Side-chain replacements in a nanobody against a MoaF-like domain

The starting design is a 118-residue nanobody (VHH) modeled against a MoaF-like domain-containing protein from Bacteroidota. All structures and outcomes here are computed, and none has been checked by experiment.

Target sequence: MDKYRNPIFSCLMAVIFWNCSPNSSPKSEGLISKTLEYDYGESVYHLTIESDSTLHWTAVQGTEKGLQGREIYRANWISKDKLFITWGEENGTGVSQVLDFEKGKVFNHLLFGRELYAGEGSIKIVKDSL

Starting nanobody: QVQLVESGGGLVQPGGSLRLSCAASGFTLKYHNVNWYRQVPGQGLEWVTSINRLGGTGYADSVKGRFTVSRDNPKSTVSLQMNSLKPEDTGVYYCMAALPRFNGNKHWGQGTQVTVSS

Computed backbone of the complex, before any changes:
Amino acid sequence: MDKYRNPIFSCLMAVIFWNCSPNSSPKSEGLISKTLEYDYGESVYHLTIESDSTLHWTAVQGTEKGLQGREIYRANWISKDKLFITWGEENGTGVSQVLDFEKGKVFNHLLFGRELYAGEGSIKIVKDSL
Amino acid sequence: QVQLVESGGGLVQPGGSLRLSCAASGFTLKYHNVNWYRQVPGQGLEWVTSINRLGGTGYADSVKGRFTVSRDNPKSTVSLQMNSLKPEDTGVYYCMAALPRFNGNKHWGQGTQVTVSS
């Protein structure tokens, strides 16, 4: 009856916590060094996945033209052709997106403080490292 | 409840000045990029100027050096100072607020008439 409260259970819990360690890096392989074009109509952005944890974006058309940033992101594939990617920006903007490469769409959620906005646009790959 | 209202239009002689105001209520303007457009008689809607959420500005060539856009986020307003006005500046001026990185999520004002005539 007391075997389930044995120190062995505590060691198994510790092993489980080891598997949850920082080794759970974002899964963006296949996109590194690629540039994505985000088309929201009047505004267009380019976003380059630089590494497994960093991206760089530039506003190339619209009211924000010339603005840019380098951000730490987290991502994982939720299916073969859909990427969930999230980052925060230094100005306090939170960005969460689902990129649907099959349909060429981005589903975009922005967080400004407590204000949440949801919208969508088009995406395509415009630069490949090879 | 979301509202964007222009004011400050009117009749002015060539070479005169006007200051337009665009006041927001029901949403937080500081997160928006703001554009001014005008509808000139006999022409379509023409972009005039913009101010982004970080304060960067842009101007159409026809108004550079004469118009100045500014924002006052605590007062939820954007202002357009128009100097050295010309008859070709006559039109209905609209402000439009849009979030960055969205399609179709725009707030338009009702417009304010500017008439430059002797």

Residues are numbered sequentially along each chain, not by an antibody scheme. CDR3 lies across the target's strands, with R101 pairing with target E89, and L99 and F102 resting on target Y117. CDR1 and CDR2 reach target T63, E64, L67, F112 and E115. Each step modifies the working design, the best one so far.

Step 1. Scoring L54Y suggests much better binding to the target. In CDR2, L54 touches only target L67. Tyrosine keeps that contact, extends to target E90 and N91, and hydrogen-bonds to the N91 backbone, while binder Y31 and R53 also engage N91. A longer side chain with a polar tip appears to suit this loop. L54Y is carried forward.

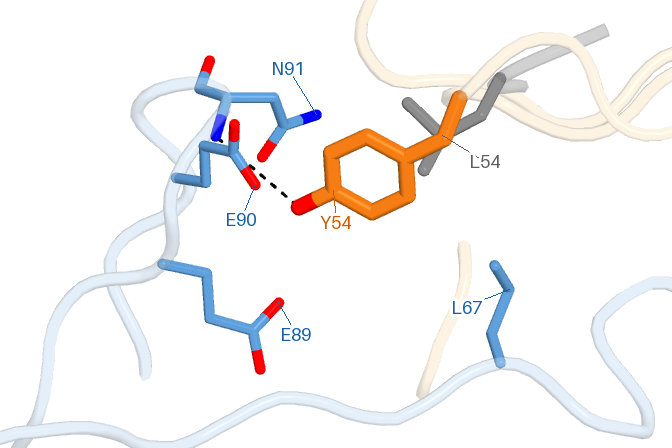
L54Y, with the old side chain in gray, the new one in orange, and target L67, E89, E90 and N91 in blue. Throughout, dashed lines are the polar contacts of just the one model drawn; only those that persist from model to model count as bonds in the text.

Step 2. Benchmarked against the working design, the T28V, R101T, F102L variant ranks far lower for predicted binding. Valine in CDR1 lacks the hydroxyl to bond with target E115. In CDR3, T101 loses the salt bridge to target E89 and the reach to W57 and V95, and L102 gives up target A118. Any of these losses could contribute, and the variant is dropped.

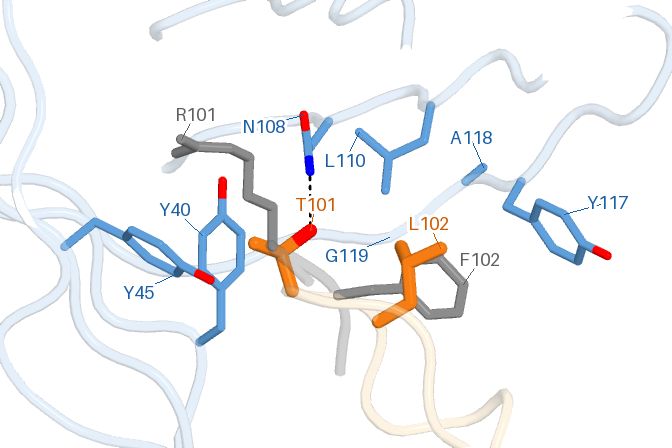
R101T and F102L near target Y40, Y45, L110 and Y117.

Step 3. Modeling suggests that, upon Y31F, Y54L and R101E, the binder loses much of its affinity. No reliable binding arrangement emerges, so the new contacts are unknown. Y54L undoes step 1, and R101E puts a negative charge where arginine pairs with target E89. Both are plausible causes, but neither is isolated. The set is discarded.

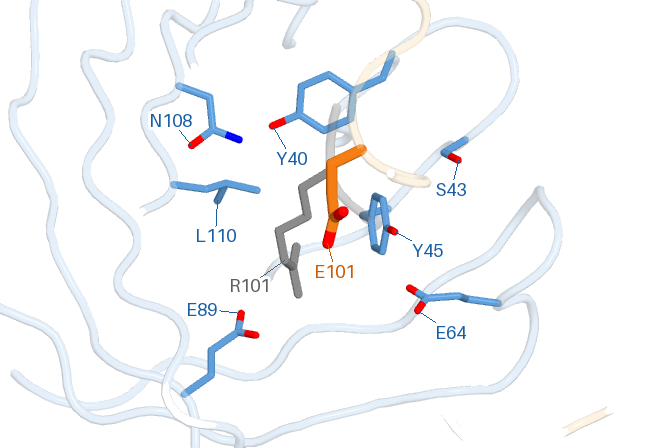
R101E with target Y40, Y45, E89 and N108.

Step 4. Scoring Y31F, H32W and N52T together suggests better binding. In CDR1, F31 retains target N91, G92 and F112 and adds T93, while W32 lays its broad ring on target Y117, where histidine has no stable contact. In CDR2, T52 settles against target E64, which asparagine only grazes. The added packing may explain the gain, and all three are kept.

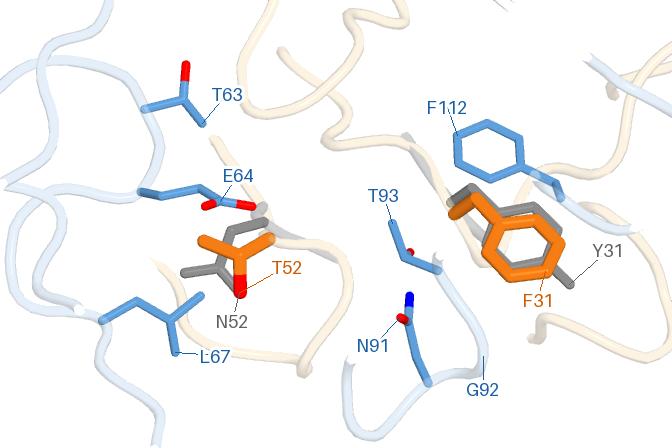
Y31F and N52T near target E64, N91, G92, T93 and F112.

Step 5. Against the working design, F27R ranks lower for predicted binding. The CDR1 phenylalanine only brushes target E115 and Y117, whereas arginine forms a salt bridge with the first and a hydrogen bond with the second. However, binder T28 loses both its hydrogen bonds to E115, so the new pairing may simply displace a better one. F27 stays.

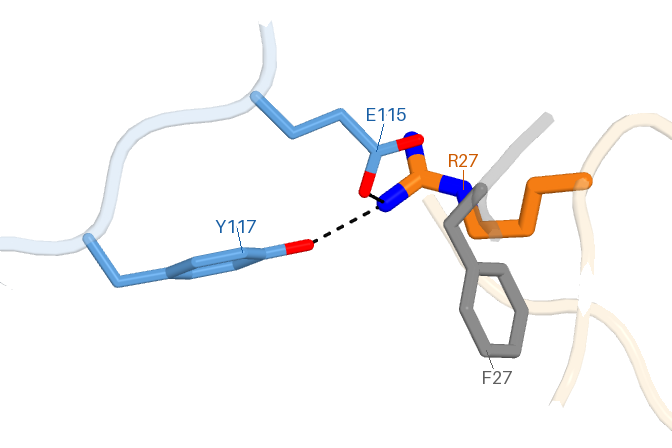
F27R beside target E115 and Y117.

Step 6. Upon R101L, the modeled binder loses affinity. Arginine packs against target Y40, Y45, W57 and V95 and pairs with E89. Leucine touches Y45 and L110 but leaves the other aromatic residues and cannot bond to the carboxylate. The site seems to favor both reach and a polar end, and R101L is set aside.

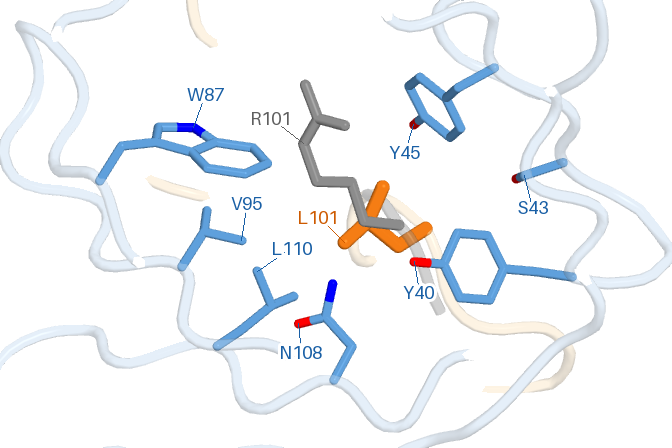
R101L among target Y40, Y45, V95 and L110.

Step 7. Scoring F31L, R101N and N103I suggests much poorer binding. L31 holds target F112 but loses N91, G92 and T93. N101, polar but short, retains only target Y45, and I103 in CDR3 slips away from target Y40. Contact thins at all three positions, which probably accounts for the decline. None is retained.

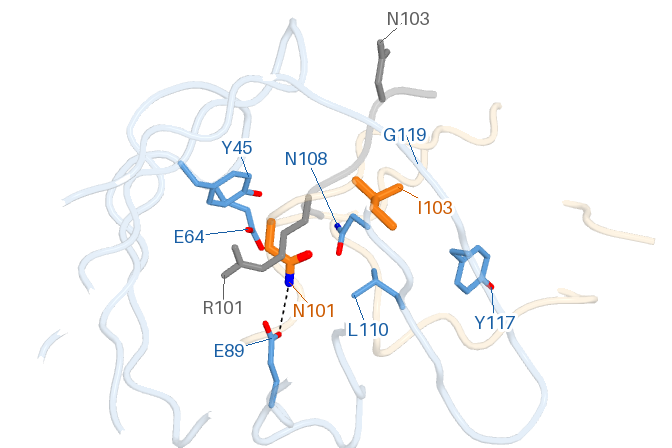
R101N and N103I near target Y45, E89, N108 and L110.

Step 8. Benchmarked against the working design, the F27D, T28I, R101P variant ranks far lower for predicted binding. Neither D27 nor I28 holds a lasting contact, and the hydrogen bonds from position 28 to target E115 vanish. P101 still meets target Y40 and Y45, but proline can neither reach E89 nor donate a backbone hydrogen bond. The working design stands.

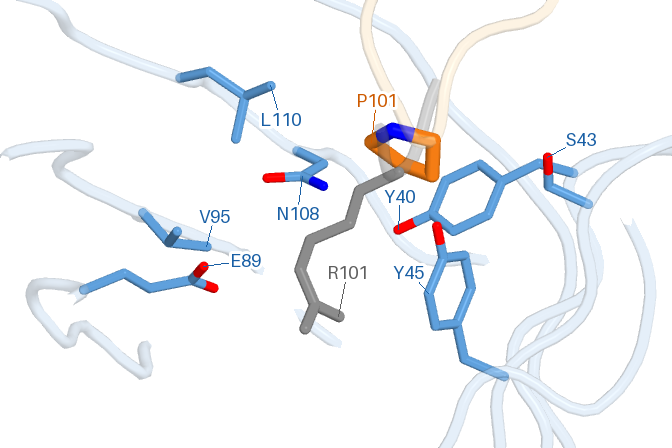
R101P near target Y40, S43, Y45 and E89.

Step 9. Modeling suggests that L99F costs the binder much of its affinity. Both residues at this CDR3 position pack against target L110, F112 and Y117, so the local contacts do not explain the drop. Binder F31 loses target G92 and T93, and binder N33 loses T63, hinting that the bulkier ring shifts CDR1. L99 stays.

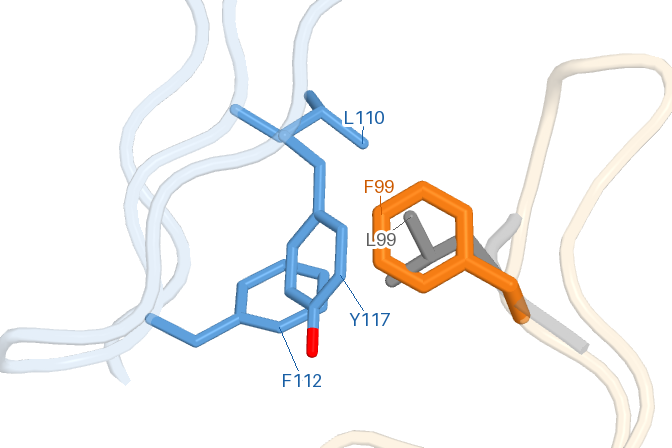
L99F against target L110, F112 and Y117.

Step 10. Scoring L99M, R101L and F102A suggests much poorer binding. M99 loses target F112, and L101 again lacks the link to target E89. A102 merely skims the L110, Y117, A118 and G119 surface that phenylalanine covers. R101L is already unfavorable alone, and the lost packing probably adds to its cost. The set is dropped.

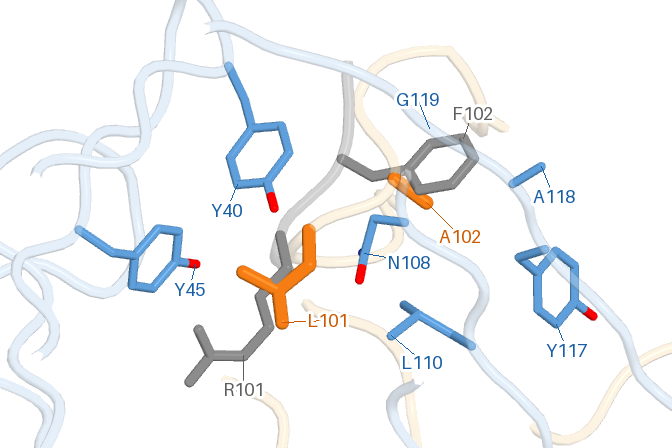
R101L and F102A near target Y45, L110, Y117, A118 and G119.

Step 11. Compared with the working design, R101Y ranks higher for predicted binding. Tyrosine keeps target Y40 and Y45, trades W57 and V95 for L110, and exchanges the E89 salt bridge for a hydrogen bond. Binder Y54 now also bonds to E89. Position 101 thus appears to need no charge, provided a large side chain packs well and offers E89 a donor. R101Y is carried forward.

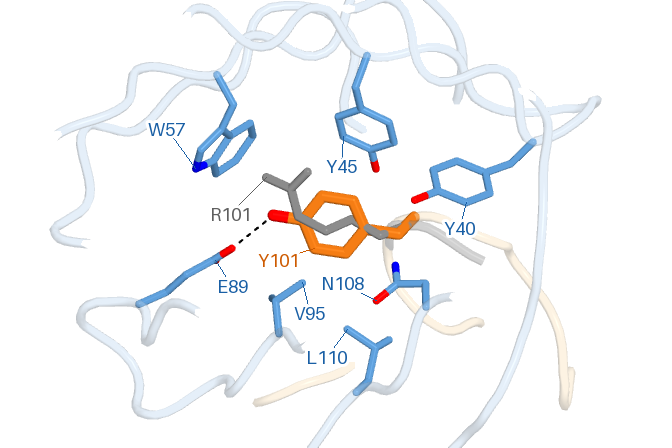
R101Y among target Y40, Y45, E89 and L110.

Step 12. Upon N33F, the binder is predicted to lose much of its affinity. Both CDR1 side chains touch target T63 and E64, but only asparagine hydrogen-bonds to E64. Binder W32 also loses target F112. A bulky nonpolar ring likely fits poorly against this polar loop, and N33 stays.

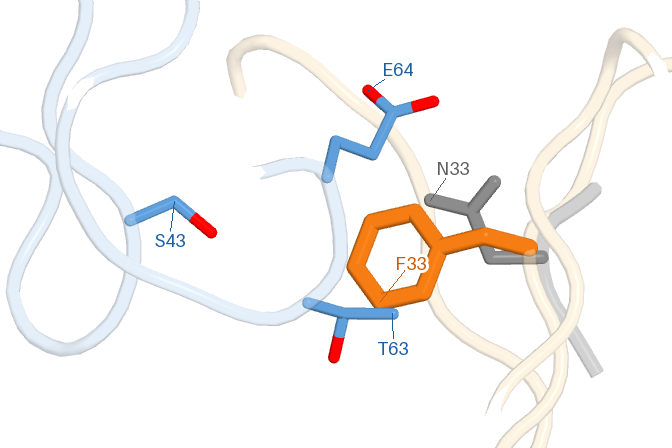
N33F beside target S43, T63 and E64.

Step 13. Scoring F31Y suggests essentially unchanged binding. Either ring rests on target N91, G92, T93 and F112, and the hydroxyl adds no contact. This hints that the gain in step 4 comes from H32W, N52T or both, although the surrounding design now differs. F31 is retained.

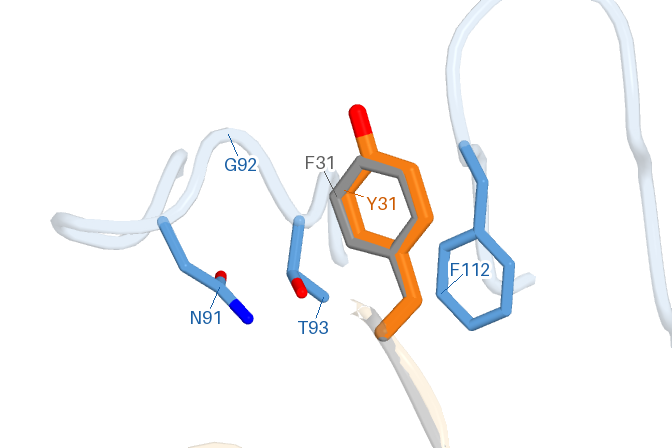
F31Y against target N91, G92, T93 and F112.

Step 14. Benchmarked against the working design, the Y54V, L99H, N105L variant ranks far lower for predicted binding. V54 hardly reaches target L67 and forfeits the hydrogen bonds to E89 and N91. H99 brings a polar ring to a hydrophobic patch and loses target Y117, while L105 in CDR3 touches Y117 as asparagine does. The first two are the likelier causes, and all three are discarded.

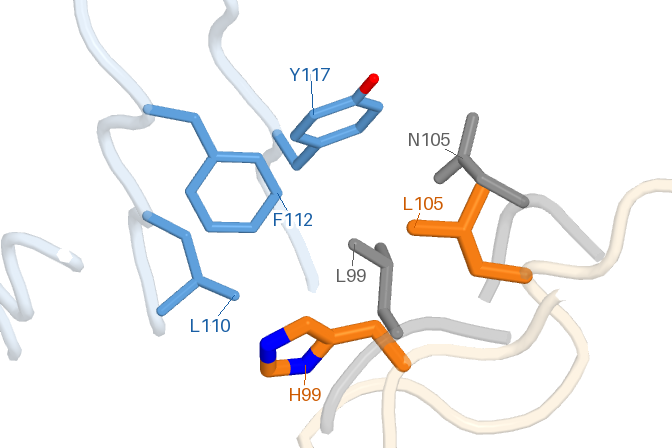
L99H and N105L near target L110, F112 and Y117.

Step 15. Modeling suggests that, upon T52I, F102W and N105S, the binder loses affinity. I52 adds target T63 and L67, W102 meets the same target residues as phenylalanine, and the shorter S105 largely releases target Y117. Binder L99 also loses target L110. With gains and losses mixed, the contacts give no clear explanation. The variant is not adopted.

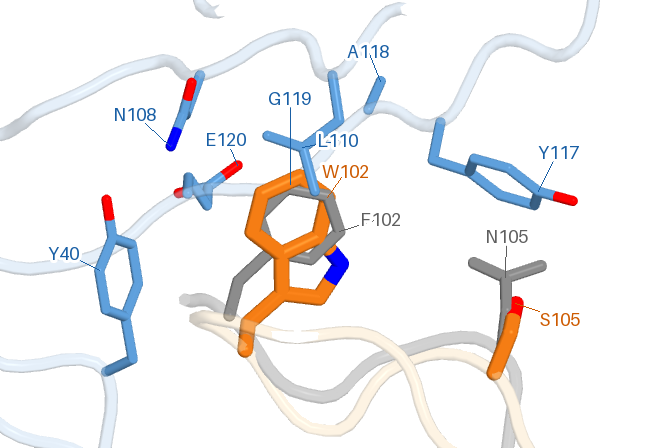
F102W and N105S near target Y40, L110, Y117 and G119.

The best design is that of step 11, combining Y31F, H32W, N52T, L54Y and R101Y. It has a confidently modeled interface and is predicted to bind far better than the start.

Final nanobody: QVQLVESGGGLVQPGGSLRLSCAASGFTLKFWNVNWYRQVPGQGLEWVTSITRYGGTGYADSVKGRFTVSRDNPKSTVSLQMNSLKPEDTGVYYCMAALPYFNGNKHWGQGTQVTVSS

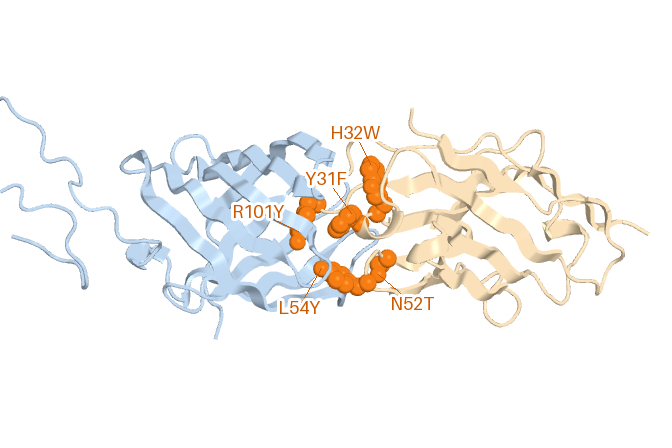
The final complex, with the target in pale blue, the binder in pale orange, and side chains that differ from the start as orange spheres.

The predictions favor a binder that covers the target's hydrophobic strand surface and supplies hydrogen bonds to the acidic residues around it. Tyrosine is preferred at binder positions 54 and 101, where the rings pack against target L67 and Y40/Y45, respectively, and both can bond to E89. The target's L110, F112 and Y117 patch suits leucine at 99, with F102 and W32 alongside, although support for these two comes only from combined replacements. Position 31 accepts phenylalanine or tyrosine. Small polar residues fit at 33, facing target E64, and probably at 28, facing E115, while binder R53 and K106 retain salt bridges to target E64/E89 and E42, respectively. The predictions disfavor short side chains at 54 and 101, phenylalanine at 33 or 99, and arginine at 27, whose new salt bridge comes at the expense of existing hydrogen bonds.